A binder for this site on the ArsR/SmtB family metalloregulator transcription factor from Chromohalobacter faces a mixed chemical problem. Aliphatic and aromatic side chains, which tend to shun water, lie among charged ones, which are costly to take out of it. A 64-residue minibinder was varied against this surface, with each variant built on the running best and compared with it. All structures and outcomes here were computed by a predictive model, and none was measured in an experiment.

Target sequence: MQQHSIRNIAMPINIDKLLRVVANPSRAYILDMLESRGEMNVTEINAELDLSQSALSQHLKPMRDVDAVQTRRASQTIYYRIADDPALRELIEWRRRYRR

Starting binder sequence: SRASNVSGGGRRQFRRIFERIRRQNRTARSRRRARALLKALLVAFGFGSSSEADELLDEFEEEE

Backbone model:
Amino acid sequence: MQQHSIRNIAMPINIDKLLRVVANPSRAYILDMLESRGEMNVTEINAELDLSQSALSQHLKPMRDVDAVQTRRASQTIYYRIADDPALRELIEWRRRYRR
Amino acid sequence: SRASNVSGGGRRQFRRIFERIRRQNRTARSRRRARALLKALLVAFGFGSSSEADELLDEFEEEE
């Protein structure tokens, strides 16, 4: 029964760090898009935000760094989606209820 | 100012977030910082003005 599994390497996101990153209107909008549309690449996200690609990257990097979004590579393309994390899920559901 | 546009489930979910962050921030100083973050979240997520966010957070602190 000797397993050195590295399953569950993804730890729950610290709520303080998460809030520091997502308490931003542009980043809240990105979360809303990813929640409603699923995976999106940078070109698709940028089409909705009217930002330069570098300005969008400045939002996406902190979101990756706190694990609020996950990436998947397919060839030369990076796709973003909302991470599967309980704290983040609570925030997204809460925002959905307020934004009517 | 009102949080009455919030469904009971939505207010309950934010209350859970509030409680989680307070459990992780046990000193008065860290709780002031955490409150500032929660206020910024409410404004960024479209809850309302800064003063409306303060009113909701005051209610939660009193209900503890």

## Variant 1: G9->P/I21->V

Both replacements fell in the binder's first helix, where G9 had no steady partner and I21 lay against target I15 and L19. The result was a large predicted gain, and this variant became the running best. P9 reached target Y98, V21 kept only target I15, and binder L37 gained contact with target D16. Proline may have stiffened the backbone while offering its ring to the tyrosine, but neither replacement was tested alone.

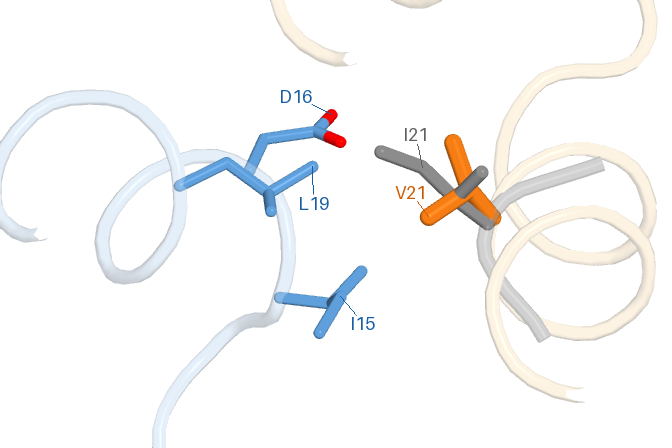
Binder I21->V beside target I15, D16 and L19, with the old side chain gray, the new one orange and target residues blue. Each close-up shows one of several predicted models, with close polar atoms joined by dashes; the text follows the consensus of the predictions, so the two can differ.

## Variant 2: R20->L/F47->W

Binder R20, in the first helix, only grazed target A87, while loop residue F47 rested against target W94, R95, Y98 and R99. Replacing both scored far below the running best. L20 found target I15, but W47 retained only W94. The larger ring may have fitted poorly, although removing the arginine could also have mattered.

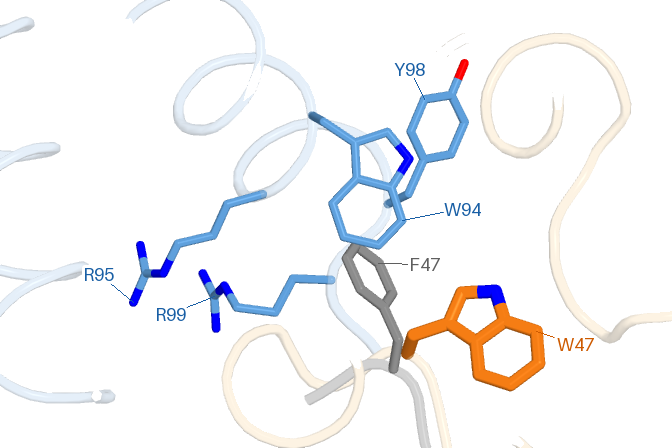
Binder F47->W with target W94, R95, Y98 and R99.

## Variant 3: I17->L/L37->N

I17 in the binder's first helix touched target L91 and W94, and L37 in the second touched target D16, L19 and R20. The pair brought a predicted gain and was carried forward. L17 now met target I15, L19 and L91, while N37 kept L19 and R20. Binder R33 also no longer sat near the like charge of target R20. Leucine branches farther from the backbone than isoleucine, which may have suited this aliphatic patch.

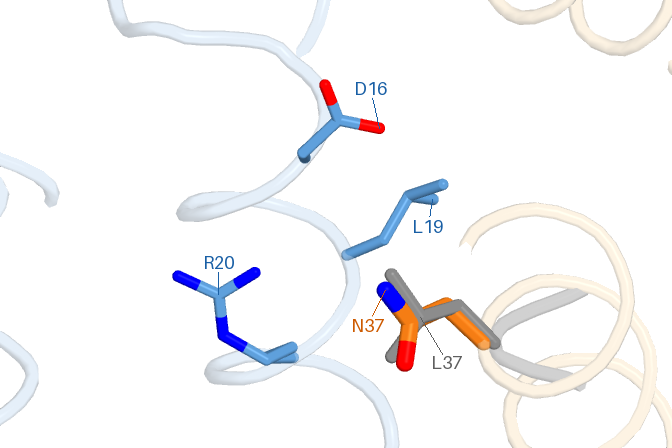
Binder L37->N beside target D16, L19 and R20.

## Variant 4: F45->D/F47->L

On the binder's second helix, F45 sat among target V22, A28, L91, W94 and R95, and nearby F47 contacted target W94, Y98 and R99. A large predicted loss followed, and the binder could not be placed reliably. Burying a carboxylate in a mostly nonpolar pocket is a plausible cause, though the loop lost its aromatic ring at the same time.

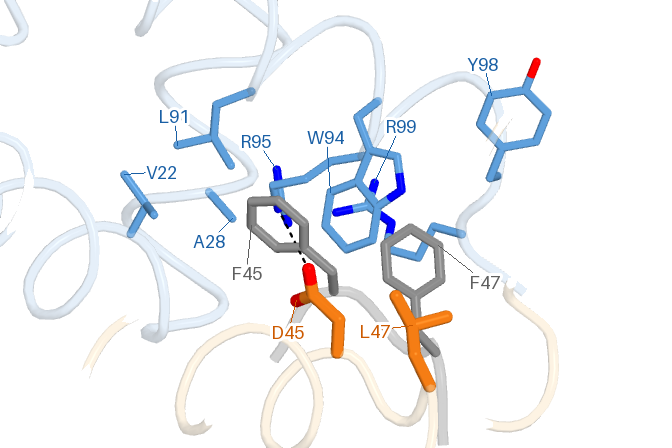
Binder F45->D/F47->L with target V22, A28, L91, W94, R95, Y98 and R99.

## Variant 5: S1->M/F45->Y

The binder's terminal S1 had no lasting contact, whereas F45 occupied the target pocket bounded by V22, A28, L91, W94 and R95. This variant fell far below the running best. M1 found no steady partner, and Y45 hydrogen-bonded to the backbone of target V22 but lost L91. Binder Q24 reached target I15, and binder R33 again approached target R20. Accommodating the hydroxyl may have displaced the ring, so a new hydrogen bond need not mean a better fit.

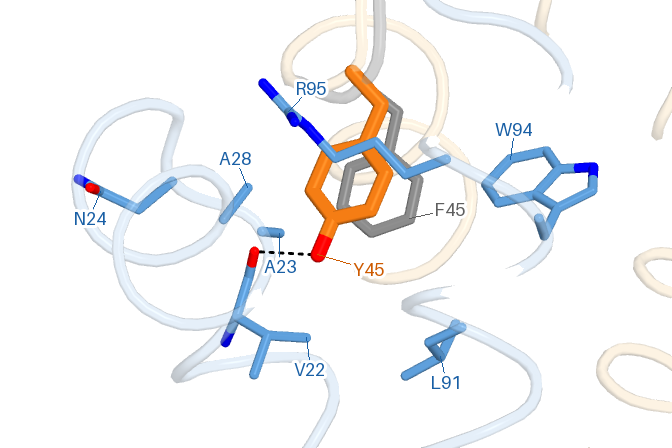
Binder F45->Y among target V22, A23, N24, A28, L91, W94 and R95.

## Variant 6: V6->L

V6, in the binder's opening loop, made only glancing contact with target W94. With leucine there, the design scored above the running best and took its place. L6 settled against W94, probably because the longer side chain could span the gap. The predicted gain came even though binder L17 lost target L19 and binder R33 moved near target R20.

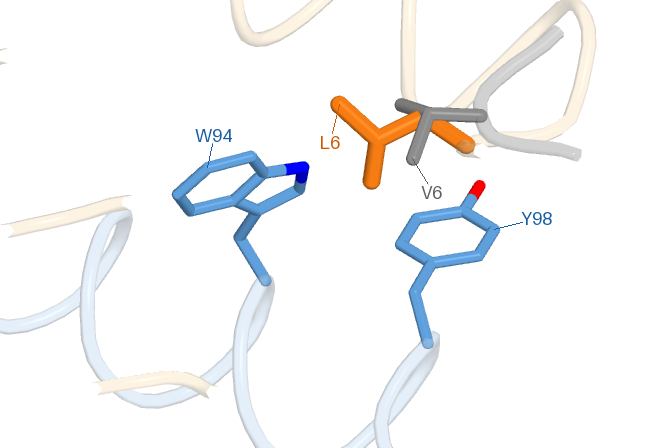
Binder V6->L near target W94 and Y98.

## Variant 7: L42->F

The binder's second helix also reached target W94 through L42. Phenylalanine here scored about level with the running best and was not kept. F42 had no steady contact, and binder L41 lost target L19 and W94. However, binder L17 picked up those same residues and L6 reached target Y98, so the shifts may have cancelled out.

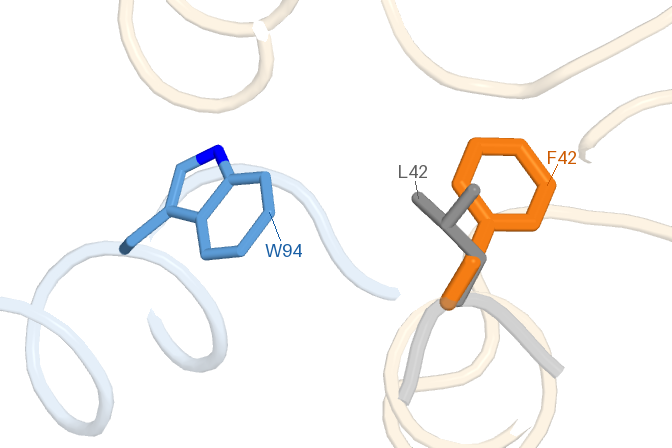
Binder L42->F next to target W94.

## Variant 8: Q13->L/R20->M

In the binder's first helix, Q13 lay against target W94, and R20 brushed target I15 and A87. Making both nonpolar produced a large predicted loss. L13 still met W94 and M20 met I15, while binder R16 formed a salt bridge with target E90 and binder L17 regained target L19. These seemingly favorable contacts do not explain the result.

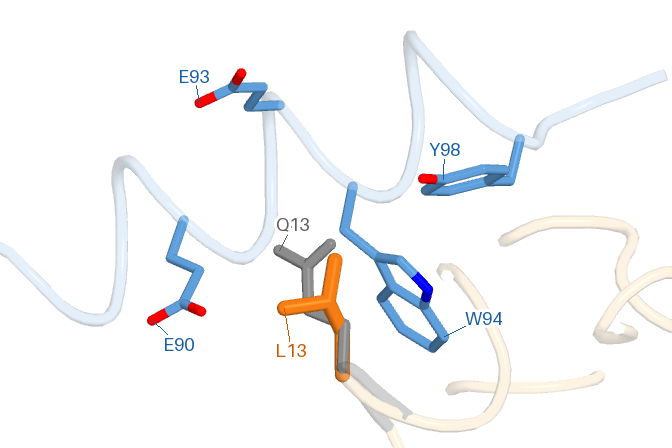
Binder Q13->L with target E90, E93, W94 and Y98.

## Variant 9: F14->W/R33->E

Binder F14 touched target W94 from the first helix, and R33 on the second sat near the positive charge of target R20. The variant scored far below the running best, with no dependable binding geometry. Reversing the charge should in principle have relieved repulsion, but tryptophan may have crowded the interface, or glutamate may have disturbed the binder itself.

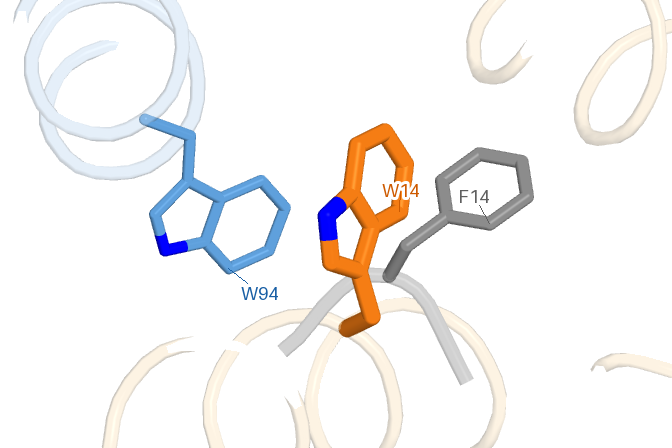
Binder F14->W beside target W94.

## Variant 10: S1->E/F47->V

Binder S1 skimmed target R100, and F47 spread across target W94, R95, Y98 and R99. The prediction was essentially unchanged, so the running best stayed. E1 had no steady partner, V47 kept only W94, and binder L41 lost W94. Meanwhile, binder L6 reached target Y98 and binder G46 made a backbone-to-backbone hydrogen bond with target R100, which may have compensated for the missing ring.

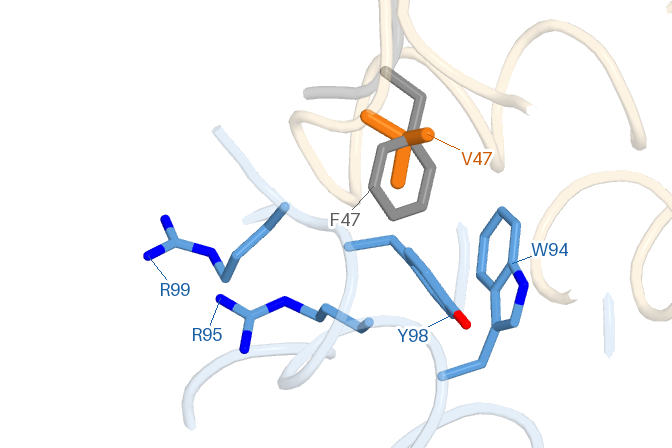
Binder F47->V with target W94, R95, Y98 and R99.

## Variant 11: G10->L/R33->W

G10, in the binder's first helix, hydrogen-bonded through its backbone to target W94, while binder R33 lay near target R20. Together the replacements caused a large predicted loss. L10 touched W94 and Y98 without that hydrogen bond, W33 had no stable contact, and binder R20 reached target I15. Glycine may allow a closer backbone approach than leucine does, although its role was not isolated.

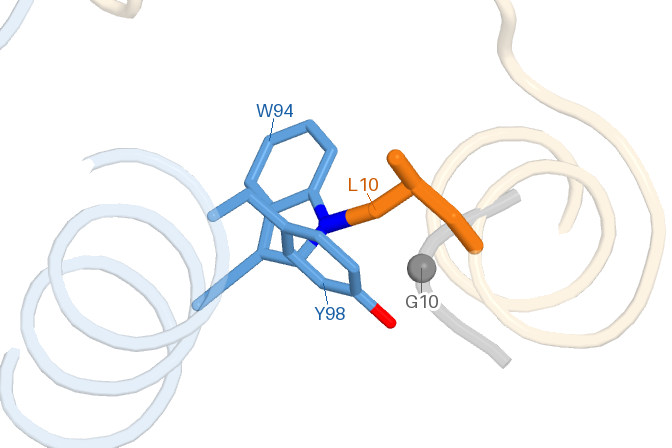
Binder G10->L near target W94 and Y98.

## Variant 12: F14->L/F45->G

These replacements removed binder rings from both helices: F14 beside target W94, and F45 in the pocket between target V22 and R95. The design dropped far below the running best, and its placement on the target was uncertain. Glycine would likely leave the pocket empty and loosen the helix, and the smaller residue at position 14 may have added to the cost.

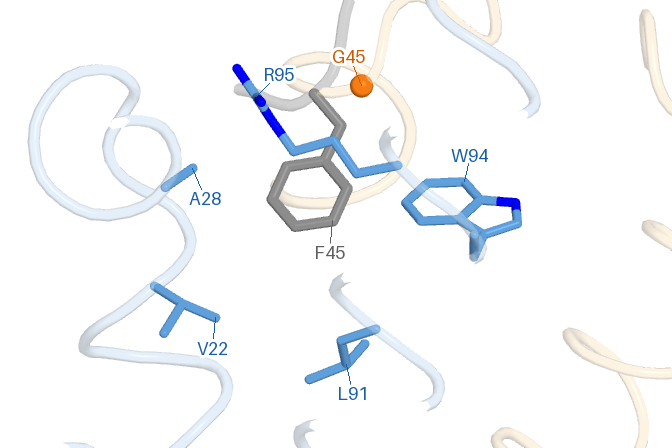
Binder F45->G among target V22, A28, L91, W94 and R95.

## Variant 13: A44->M/F45->Q

Binder A44 faced the target loop of A23, N24 and P25, next to the pocket holding binder F45. The predicted loss was large. M44 kept the loop contacts, while Q45 hydrogen-bonded to target R95 but gave up V22, A28 and L91. Among other shifts, binder R20 formed a salt bridge with target E90, and binder L41 lost target L19 and A23. New polar contacts apparently could not offset the lost nonpolar burial.

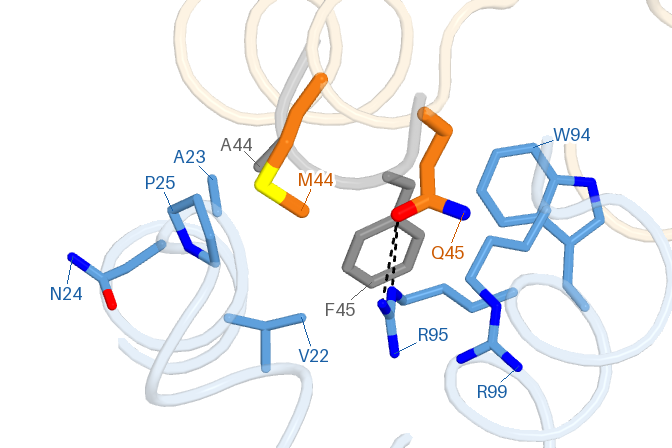
Binder A44->M/F45->Q with target V22, A23, N24, P25, W94, R95 and R99.

## Variant 14: L41->S

From the binder's second helix, L41 bridged target L19, A23 and W94. This single replacement scored far below the running best and left no trustworthy model of the complex. Serine is short, polar and less favorable in helices, so it probably could not supply the same nonpolar bridge.

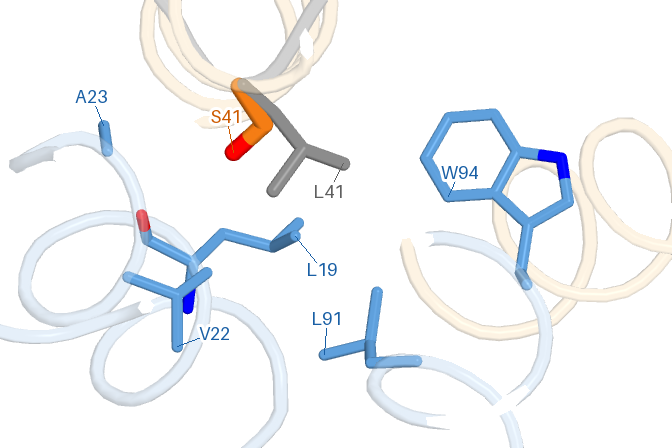
Binder L41->S amid target L19, V22, A23, L91 and W94.

## Variant 15: N37->L

Binder N37, which touched target L19 and R20, was returned to its starting leucine. The outcome was a near tie, and asparagine stayed. L37 added target D16, while binder L38 lost target L19. This tolerance suggests that I17->L supplied the predicted gain in variant 3, although the background had since changed at position 6.

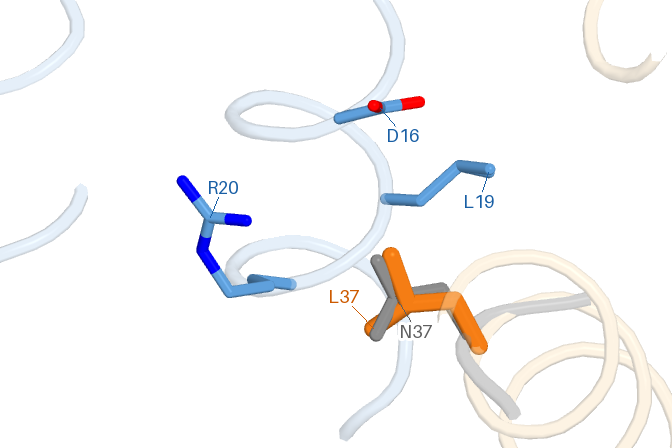
Binder N37->L beside target D16, L19 and R20.

## Variant 16: F45->Y

Here the only change was a hydroxyl added to binder F45, the ring enclosed by target V22, A28, L91, W94 and R95. A large predicted loss resulted. Y45 kept the other contacts but lost L91, as in variant 5. Tyrosine was therefore enough on its own to cause such a drop, probably because the pocket poorly accommodates a longer ring system with a polar tip.

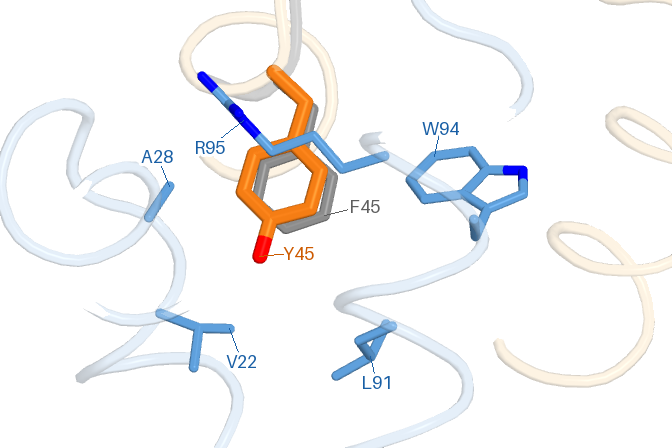
Binder F45->Y among target V22, A28, L91, W94 and R95.

## Variant 17: P9->A/Q13->A

Within the binder's first helix, P9 by now lightly touched target Y98, and Q13 leaned on target W94. The double alanine variant scored below the running best. A9 made fuller contact with Y98, but A13 hardly reached W94. Reduced cover for the tryptophan or the loss of proline's rigidity could account for this.

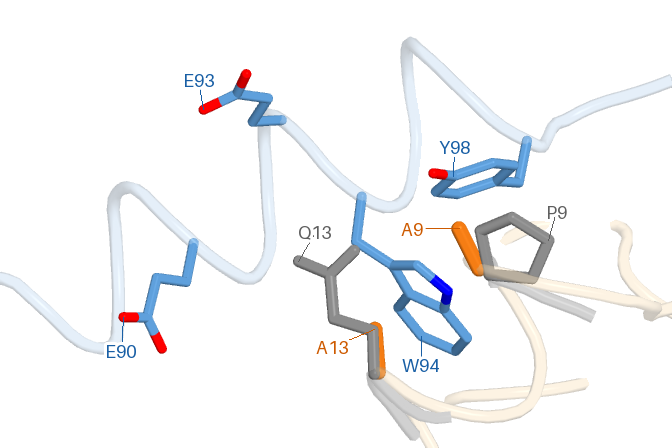
Binder P9->A/Q13->A with target E90, E93, W94 and Y98.

## Variant 18: V21->D/L41->Y

Binder V21 contacted target I15, and binder L41 contacted target L19, A23 and W94. Replacing them gave a large predicted loss, and the model could not settle on a bound arrangement. A charge beside I15 and a bulky ring in leucine's space are both plausible causes, which this variant cannot separate.

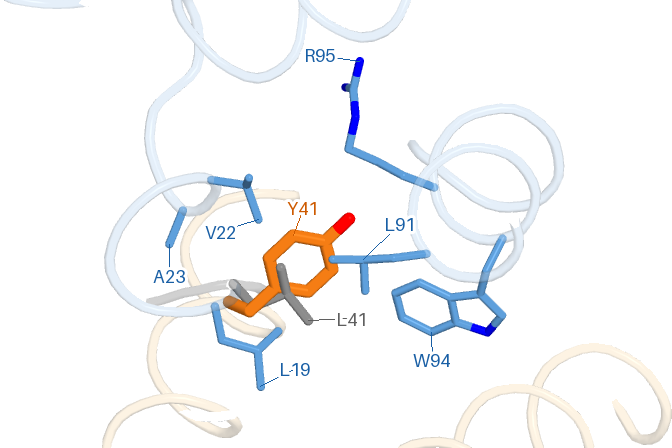
Binder L41->Y amid target L19, V22, A23, L91, W94 and R95.

## Variant 19: Q13->G/A44->G

Glycine replaced binder Q13, which lay against target W94, and binder A44, which met target A23, N24 and P25. The variant came out far below the running best. G13 had no steady contact, G44 only grazed A23 and P25, and binder L41 lost target A23. Thinner packing and more flexible helices probably outweighed any relief from binder R33 leaving target R20.

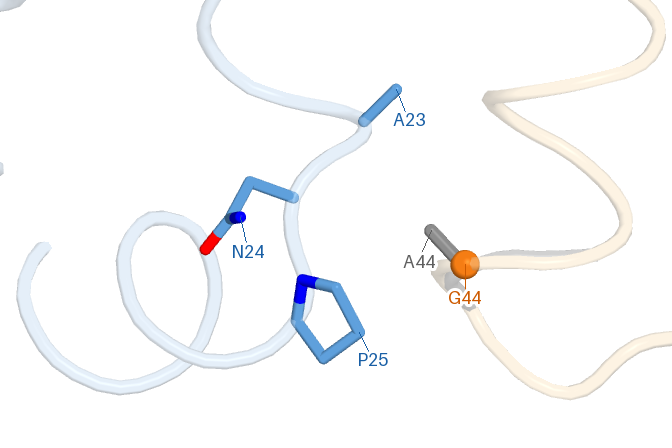
Binder A44->G beside target A23, N24 and P25.

## The final design and what the target favors

The overall best was variant 6, which carried V6->L/G9->P/I17->L/I21->V/L37->N. It scored far above the starting design, and its interface was predicted with confidence.

Final binder sequence: SRASNLSGPGRRQFRRLFERVRRQNRTARSRRRARANLKALLVAFGFGSSSEADELLDEFEEEE

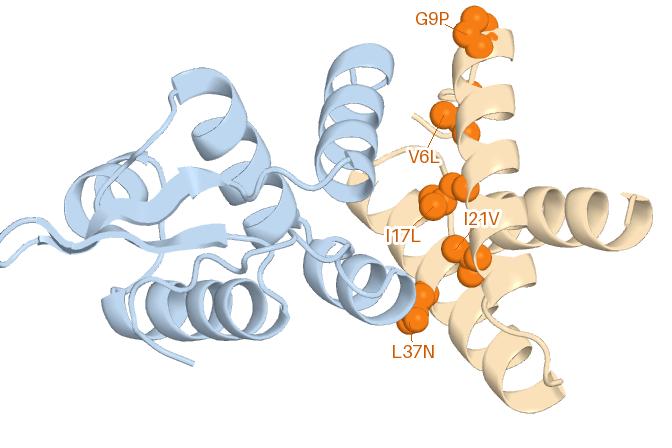
The whole final complex, with the target pale blue, the binder pale orange and side chains that differ from the start as orange spheres.

The predictions favor a binder that surrounds target W94 and covers the nonpolar surface around target I15 and L19. The clearest evidence, from single replacements, supports phenylalanine at binder position 45 in the pocket by target V22, A28 and L91, leucine at 41 bridging target L19, A23 and W94, and leucine at 6 reaching W94.

Paired replacements give more tentative support to binder G10 for its backbone hydrogen bond, Q13 and F14 against target W94, L17 and V21 against target I15, and A44 against the target loop. They also favor keeping binder P9 and R20. Binder position 37 accepted leucine or asparagine, 42 accepted phenylalanine, and 47 accepted valine alongside S1->E.

The predictions argue against polar groups at binder positions 41 and 45 and, less certainly, against added bulk at 10, 14 or 47 and glycine in place of helical side chains that touch the target. Above all, they favor keeping the close nonpolar fit over trading it for an extra hydrogen bond or salt bridge.